Design review of a minibinder against NasT

A methionine on a helix of the response regulator NasT, from Jannaschia seohaensis, sits at the center of this binding site, among leucines, alanines, an isoleucine and several acidic residues. The binder is an 82-residue helical minibinder. All structures described here, and all gains and losses in binding, are computational estimates rather than measurements.

Target sequence: MDDTDQFRGSGGGGRALRVLIVEDDALIAMDAELMLLDAGQHVVGIAAEEDEAVRMALIHRPDVILLDLRLAKGGCGRRVAERLAGEVDVSIIFASGNLTPVMRERLAALSPAGMLGKPYGPDQLIGAIHELA

Starting binder sequence: PPDDEFTDAEADRYVDFFERRAGGRQSERDAEFIEAARRVREEAGRKSYRAIAAESGFSVAQVRRLLTIAERFAEREAEARR

Predicted starting complex, target first:
Amino acid sequence: MDDTDQFRGSGGGGRALRVLIVEDDALIAMDAELMLLDAGQHVVGIAAEEDEAVRMALIHRPDVILLDLRLAKGGCGRRVAERLAGEVDVSIIFASGNLTPVMRERLAALSPAGMLGKPYGPDQLIGAIHELA
Amino acid sequence: PPDDEFTDAEADRYVDFFERRAGGRQSERDAEFIEAARRVREEAGRKSYRAIAAESGFSVAQVRRLLTIAERFAEREAEARR
Repeated sequence: MDDTDQFRGSGGGGRALRVLIVEDDALIAMDAELMLLDAGQHVVGIAAEEDEAVRMALIHRPDVILLDLRLAKGGCGRRVAERLAGEVDVSIIFASGNLTPVMRERLAALSPAGMLGKPYGPDQLIGAIHELA
Repeated sequence: PPDDEFTDAEADRYVDFFERRAGGRQSERDAEFIEAARRVREEAGRKSYRAIAAESGFSVAQVRRLLTIAERFAEREAEARR
């Protein structure tokens, strides 16, 4: 079995990561998937609700969760991160349309791998992904 | 390089996303997405993907994905009527 050379020519300075998208707006989720696939990453699923996100993270064991703070049915991305702590070895990148200094301070307590202000573009998302490699 | 990577299986993730929510109330954003996908499918028989993109504000890649998703919705709706 060849080690790294067989996998593919490494698209962006590292191994492909398995990403779970947690976002309740399907167009935003589709855009994020486009950005990730263009950068050679893998999307293992999309979830819109808190319980669904936790279930999918446990089933798929992603490397990264791109995690919106506001979710369908009153769900909360902070709670998803708290519920997964100690359950899976995952890096969390939060996304928020209201990424104020106060919000950044609150999220920092969860030791996320990154935080993205919405709307974000490919450079911001893929930059955050690359810092994990 | 990535345009032909969006498969029926990947589109089905979006259909499954909405079906898991259909037993509850669909959000306004769900309805907007579904209508956008339907409009793209309707116009794809009359216009190029570039024309649809220019008129809708979507990229051509978004138009292709919306069309594939819309066709999977239509297939699921047809199956549900049986």

That methionine, target M30, is initially surrounded by binder Y14 from helix 1, F33 from helix 2, and Q62, R65 and L66 from helix 4. Binder arginines pair with the target's D25, E33 and E52. Every substitution below is in the binder, and each variant is compared with the parent sequence, meaning the best design up to that point.

Consider Y14R with L66Y, which is predicted to worsen binding. In the parent, Y14 lies against target M30, E33 and I46, hydrogen bonding to E33 and the M30 backbone, while L66 also touches M30. The variant cannot be placed reliably on the target. Losing the ring or crowding the methionine could each be responsible, and neither substitution is kept.

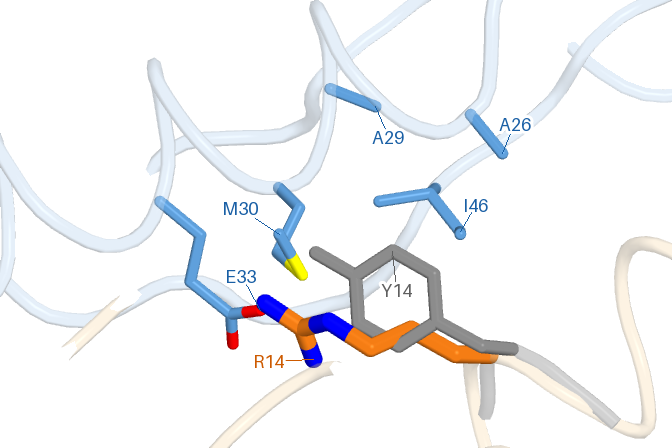
Y14R laid onto the parent's pose, with the old side chain gray, the new one orange, and target residues including M30, E33 and I46 blue. The close-ups each come from a single predicted structure, whose polar contacts are dashed; some don't hold up in repeat predictions, and the text doesn't count them.

Should the binder carry R13F and Y14F, its affinity is expected to fall. These helix 1 substitutions remove the charge that pairs R13 with target E33 and the hydroxyl through which Y14 hydrogen bonds. No dependable binding geometry emerges, but the result suggests that this partly acidic surface needs polar partners as well as rings.

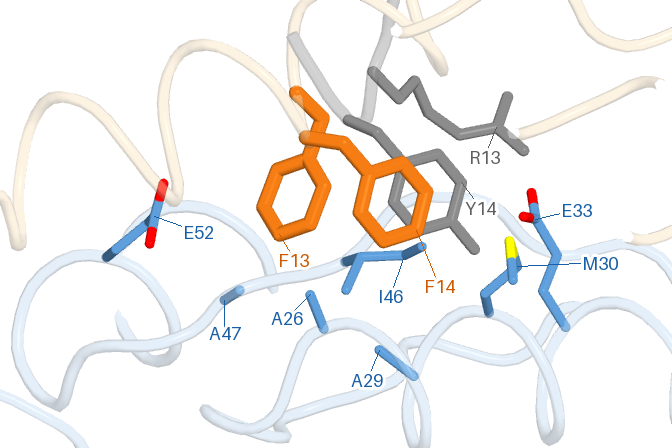
Y14F and R13F near target M30, E33 and I46.

Against the parent sequence, the E10A and F33S variant loses on predicted affinity. Alanine removes a negative charge from helix 1 near target E33, which ought to help, but serine is too small and polar to replace F33 over target A26, L27 and M30. The lost packing plausibly dominates, although the variant's placement is uncertain.

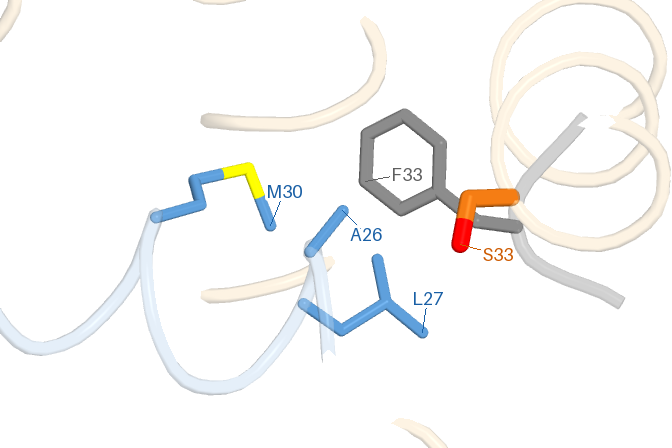
F33S beside target A26, L27 and M30.

The computed verdict on E10H with A61K is improved binding. H10 only grazes target E33 and L37, but it ends the close approach of like charges. On helix 4, where A61 hardly reached target L34, K61 lays its long side chain against that leucine and forms a salt bridge with target D38. Both changes suit an acidic surface, and their shares cannot be separated. Both enter the parent sequence.

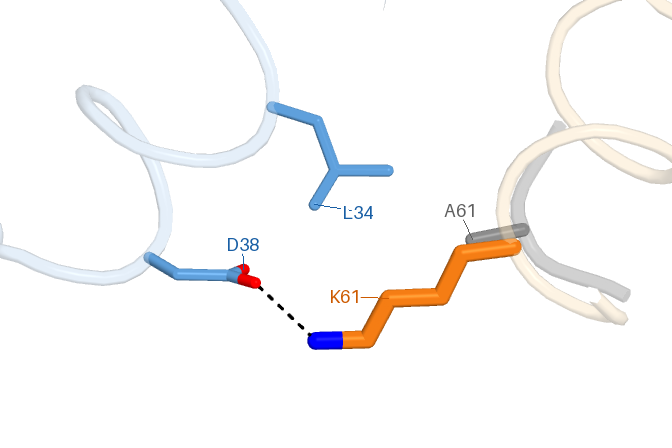
A61K beside target L34 and D38.

Consider next F6M with F17Q, which weakens modelled binding. F6, in a loop, only brushes target E33, whereas F17 on helix 1 spreads across target D24, A26, I46 and A48. Trading that broad ring for a polar amide seems the likelier cause, though there is no reliable complex to inspect.

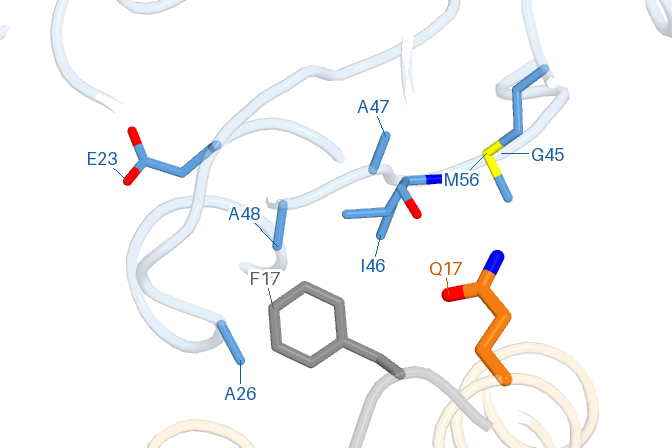
F17Q among target A26, I46 and A48.

If the binder takes F33R and R65L, its predicted affinity drops. Arginine puts a charge where F33 covered the nonpolar target residues A26, L27 and M30, and leucine shortens a side chain that rested on target M30 and L34. The new contacts are unresolved, but a charge on that hydrophobic patch is a plausible liability.

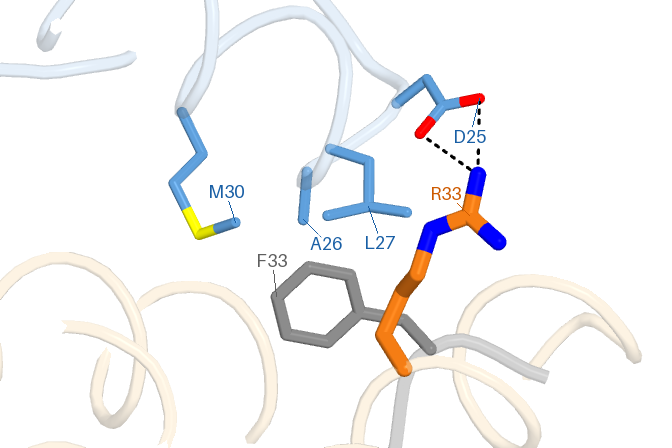
F33R near target D25, A26, L27 and M30.

Compared with the parent sequence, the R21V and R65Q variant loses heavily on computed affinity. Valine cannot reproduce the hydrogen bond from R21, on helix 1, to the backbone of target D24. Glutamine offers less aliphatic surface than R65 to target M30 and L34. Both substitutions also remove positive charge, which may help explain why no clear binding mode is found.

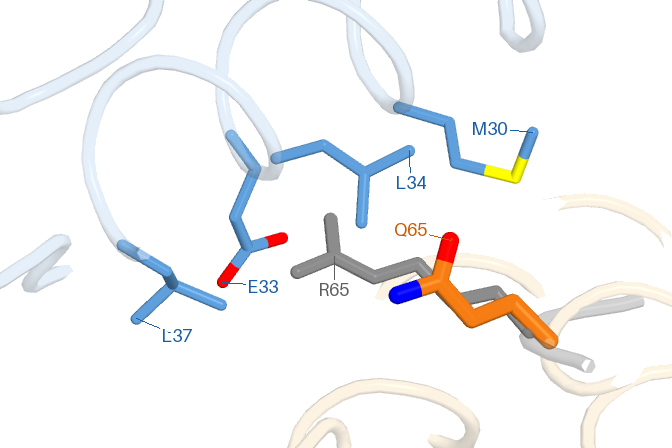
R65Q near target M30, E33 and L34.

For Y14L with R20Y, the predicted verdict is much weaker binding. Leucine lacks both the ring and the hydroxyl that Y14 presents around target M30 and E33. Further along helix 1, R20 pairs with target E52 and hydrogen bonds to the I46 backbone, and tyrosine cannot keep that salt bridge. The variant has no trustworthy placement, perhaps because the helix loses its hold at both positions.

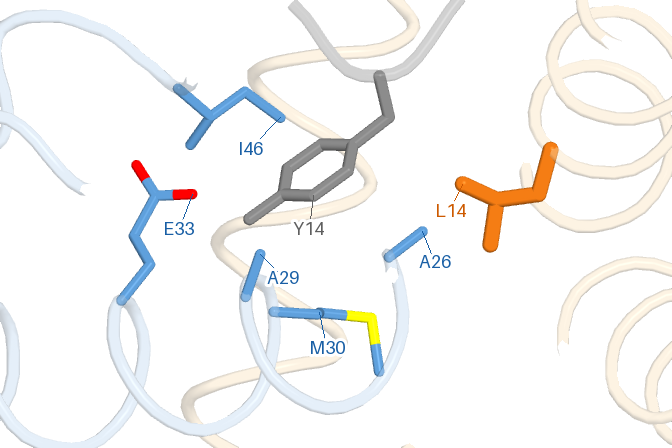
Y14L superimposed on the parent's pose, near target M30, E33 and I46.

Take F33M with L66P, which is predicted to worsen binding sharply. Methionine remains hydrophobic but gives up the flat face that F33 presents to target A26, L27 and M30. Proline replaces a leucine touching target M30 and, lacking a backbone amide hydrogen, may distort helix 4. The complex is too uncertain to confirm either explanation.

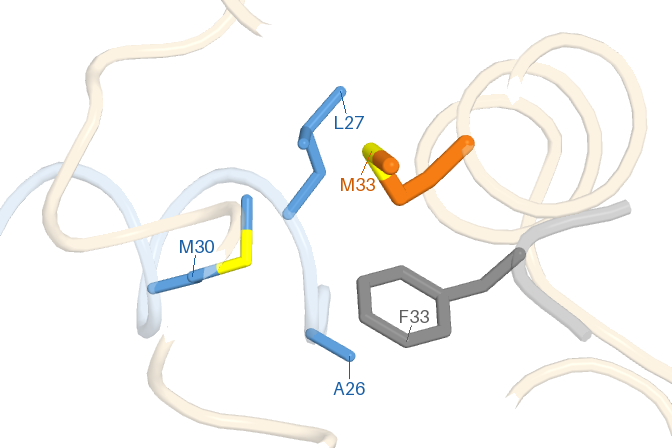
F33M laid onto the parent's pose, beside target A26, L27 and M30.

Should the binder carry R21I and R65K, its modelled affinity falls steeply. Lysine preserves the charge and much of the length of R65 beside target M30 and L34, while isoleucine forfeits the hydrogen bond from R21 to the target D24 backbone. Together with the R21V variant, this casts suspicion on short, branched residues at position 21. Neither variant isolates that change, however, or yields a dependable structure.

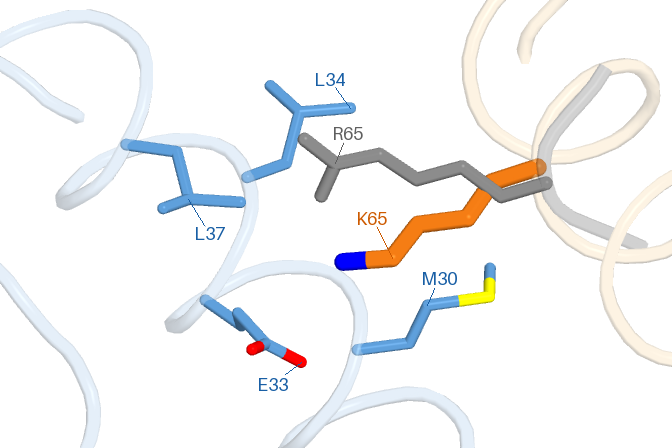
R65K superimposed on the parent's pose, near target M30, E33 and L34.

Against the parent sequence, the R20E and Q26M variant has lower predicted affinity. E20 replaces the salt bridge to target E52 with adjacent negative charges, and the hydrogen bond to the target I46 backbone disappears. Loop residue Q26 only skimmed target A72, and M26 makes no lasting contact. Binder Y14 gains packing against target E33, but the charge reversal probably outweighs it.

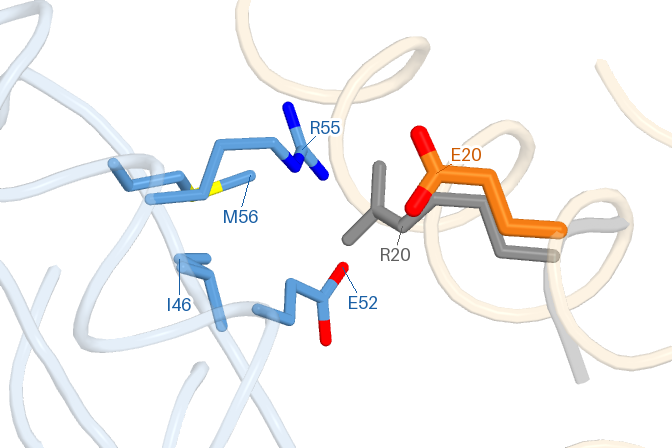
R20E near target I46, E52 and R55.

The computed verdict on R21Y with R29A is far poorer binding. R21 again gives up its place at the target D24 backbone, and alanine on helix 2 cannot maintain the packing and salt bridge between R29 and target D25. The variant's orientation is unclear, but these neighboring aspartates appear to need basic partners.

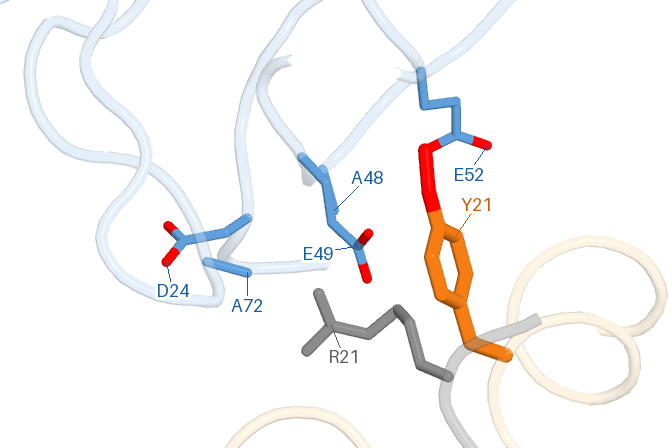
R21Y near target D24, A48 and E49.

Consider E5D with R29K, which is predicted to improve binding. K29 still rests against target D25, but its salt bridge goes to D24. In the opening loop, D5 lightly touches target L37, where E5 had no consistent contact, and binder H10 now settles against that same leucine. Both substitutions conserve charge, so the gain may reflect a finer fit, although the contacts do not single out a cause. Both are carried forward.

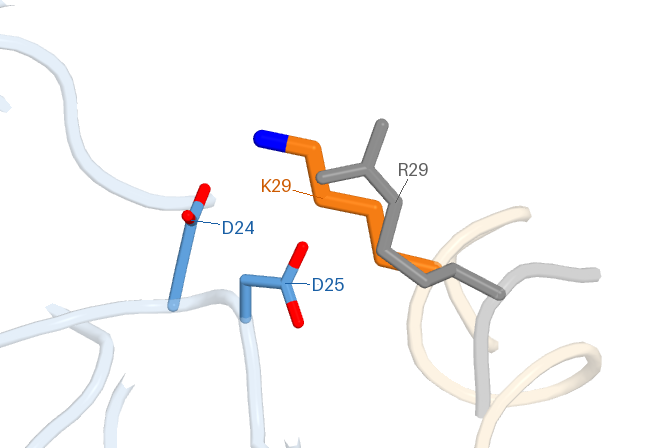
R29K beside target D24 and D25.

With F17Y and F33E in the binder, affinity is expected to fall a long way. Tyrosine adds a hydroxyl to a ring fitted against target D24, I46 and A48. Glutamate brings a negative charge to the nonpolar patch of target A26, L27 and M30. Stripping water from either group could be costly, though no credible complex is available to show it.

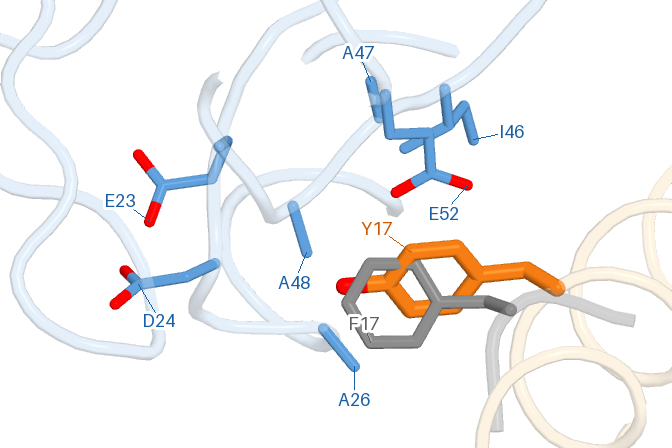
F17Y among target D24, A26, I46 and A48.

Set against the parent sequence, the K29E and F58M variant loses by a wide margin in predicted affinity. K29 paired with target D24 and lay against D25, so a glutamate there is likely to be repelled. Methionine also replaces the loop phenylalanine that covers target L27. The binding geometry is unresolved, and both changes may contribute.

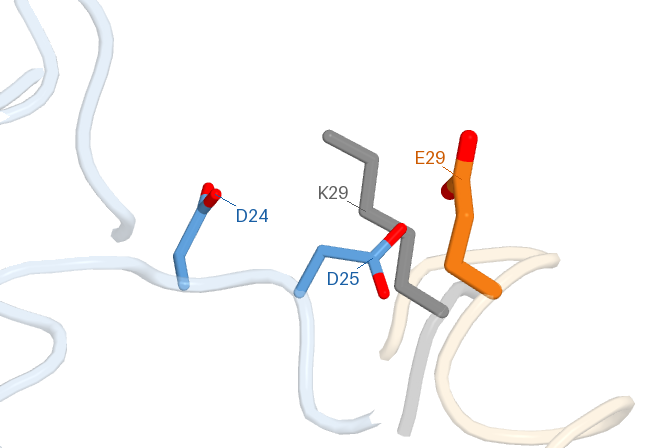
K29E beside target D24 and D25.

For R13H with R65F, the modelled verdict is much stronger binding. H13 exchanges the salt bridge to target E33 for a hydrogen bond, retains the hydrogen bond to the V43 backbone, and extends its packing from I46 to V43 and G45. F65 keeps contact with target M30 and L34 and adds E33, while binder F6 comes to rest on target L34 and L37. Compact rings seem to cover this surface better than flexible arginines, even at the cost of positive charge. Neither substitution can take the credit alone, and both join the parent sequence.

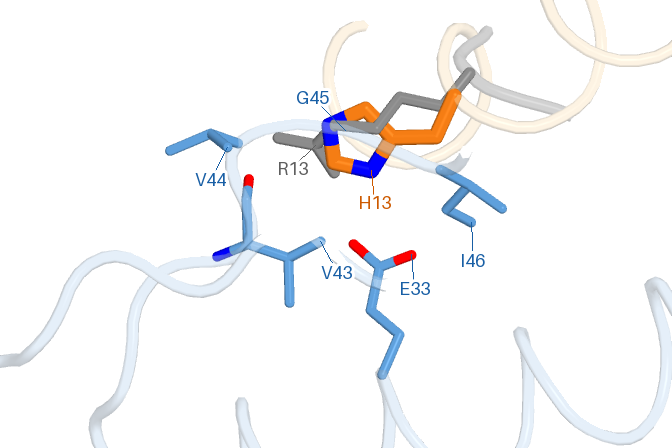
R13H near target E33, V43, G45 and I46.

Now take H13F with Y14I, which greatly worsens predicted binding. F13 lies along target V43 through I46 but makes none of the histidine's hydrogen bonds. I14 reaches only target I46, abandoning the tyrosine's packing and hydrogen bonds at A29, M30 and E33. Binder F6 also loses target L34, and F58 loses target L27, although K61 gains packing against target D38. Hydrophobic contact alone appears unable to replace the polar network around target E33.

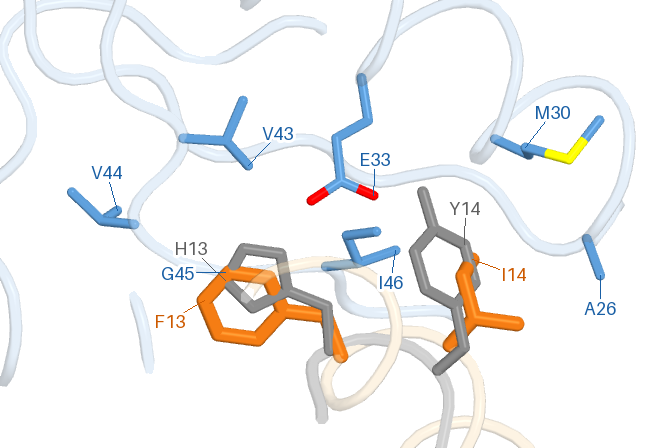
H13F and Y14I near target M30, E33, V43 and I46.

Should the binder carry F17I and F65I, its computed affinity falls sharply. I17 retains target I46 but no longer reaches D24, A26 or A48, and I65 retains target M30 and L34 but loses E33. Binder F6 also leaves target L34 and L37, and H13 loses its hydrogen bond to the target V43 backbone. Isoleucine probably lacks the reach and breadth of the rings, so the parent sequence stands.

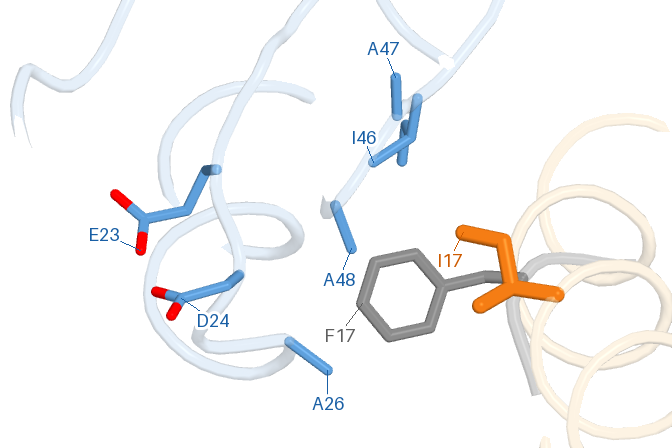
F17I among target D24, A26, I46 and A48.

The best design overall is the R13H and R65F variant, which also inherits E5D, E10H, R29K and A61K. It is predicted to bind far better than the starting design, and its interface is modelled with confidence.

Final binder sequence: PPDDDFTDAHADHYVDFFERRAGGRQSEKDAEFIEAARRVREEAGRKSYRAIAAESGFSVKQVRFLLTIAERFAEREAEARR

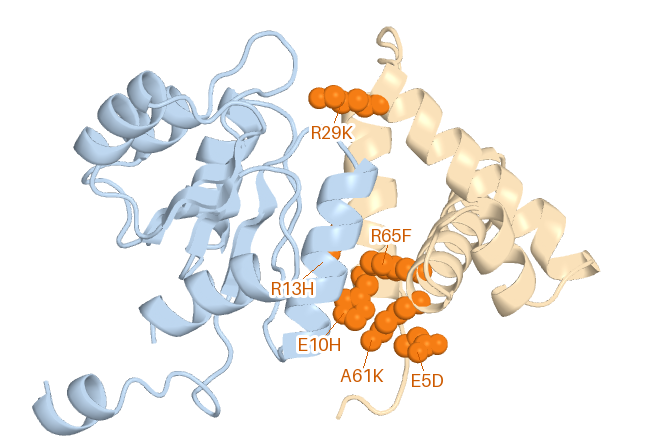
The whole final complex, with the target pale blue, the binder pale orange, and side chains that differ from the start shown as orange spheres.

The predictions favor broad aromatic side chains over the nonpolar center of this site. Binder Y14, F33 and F65 gather around target M30, supported by Q62 and L66. Binder F17 spans target A26, I46 and A48, F58 covers target L27, and F6 covers target L34 and L37. At binder positions 13 and 14, the favored rings also form hydrogen bonds, with histidine and tyrosine engaging target E33 and nearby backbone.

Around that center, the predictions favor basic residues facing the target's acids: R20 at E52, K61 at D38, and K29 beside D24 and D25, although the final model shows K29 only packing against D25. They also support keeping binder R21 and having histidine rather than glutamate at position 10. Positive charge is not needed everywhere, as the paired replacement of R13 and R65 shows.

Predicted binding suffers in variants that put acids at binder positions 20 or 29, replace the phenylalanines at 17 or 33, remove hydrogen bonding at 13 and 14, or introduce proline into helix 4. Because every variant pairs its substitutions, these preferences for individual positions remain inferences.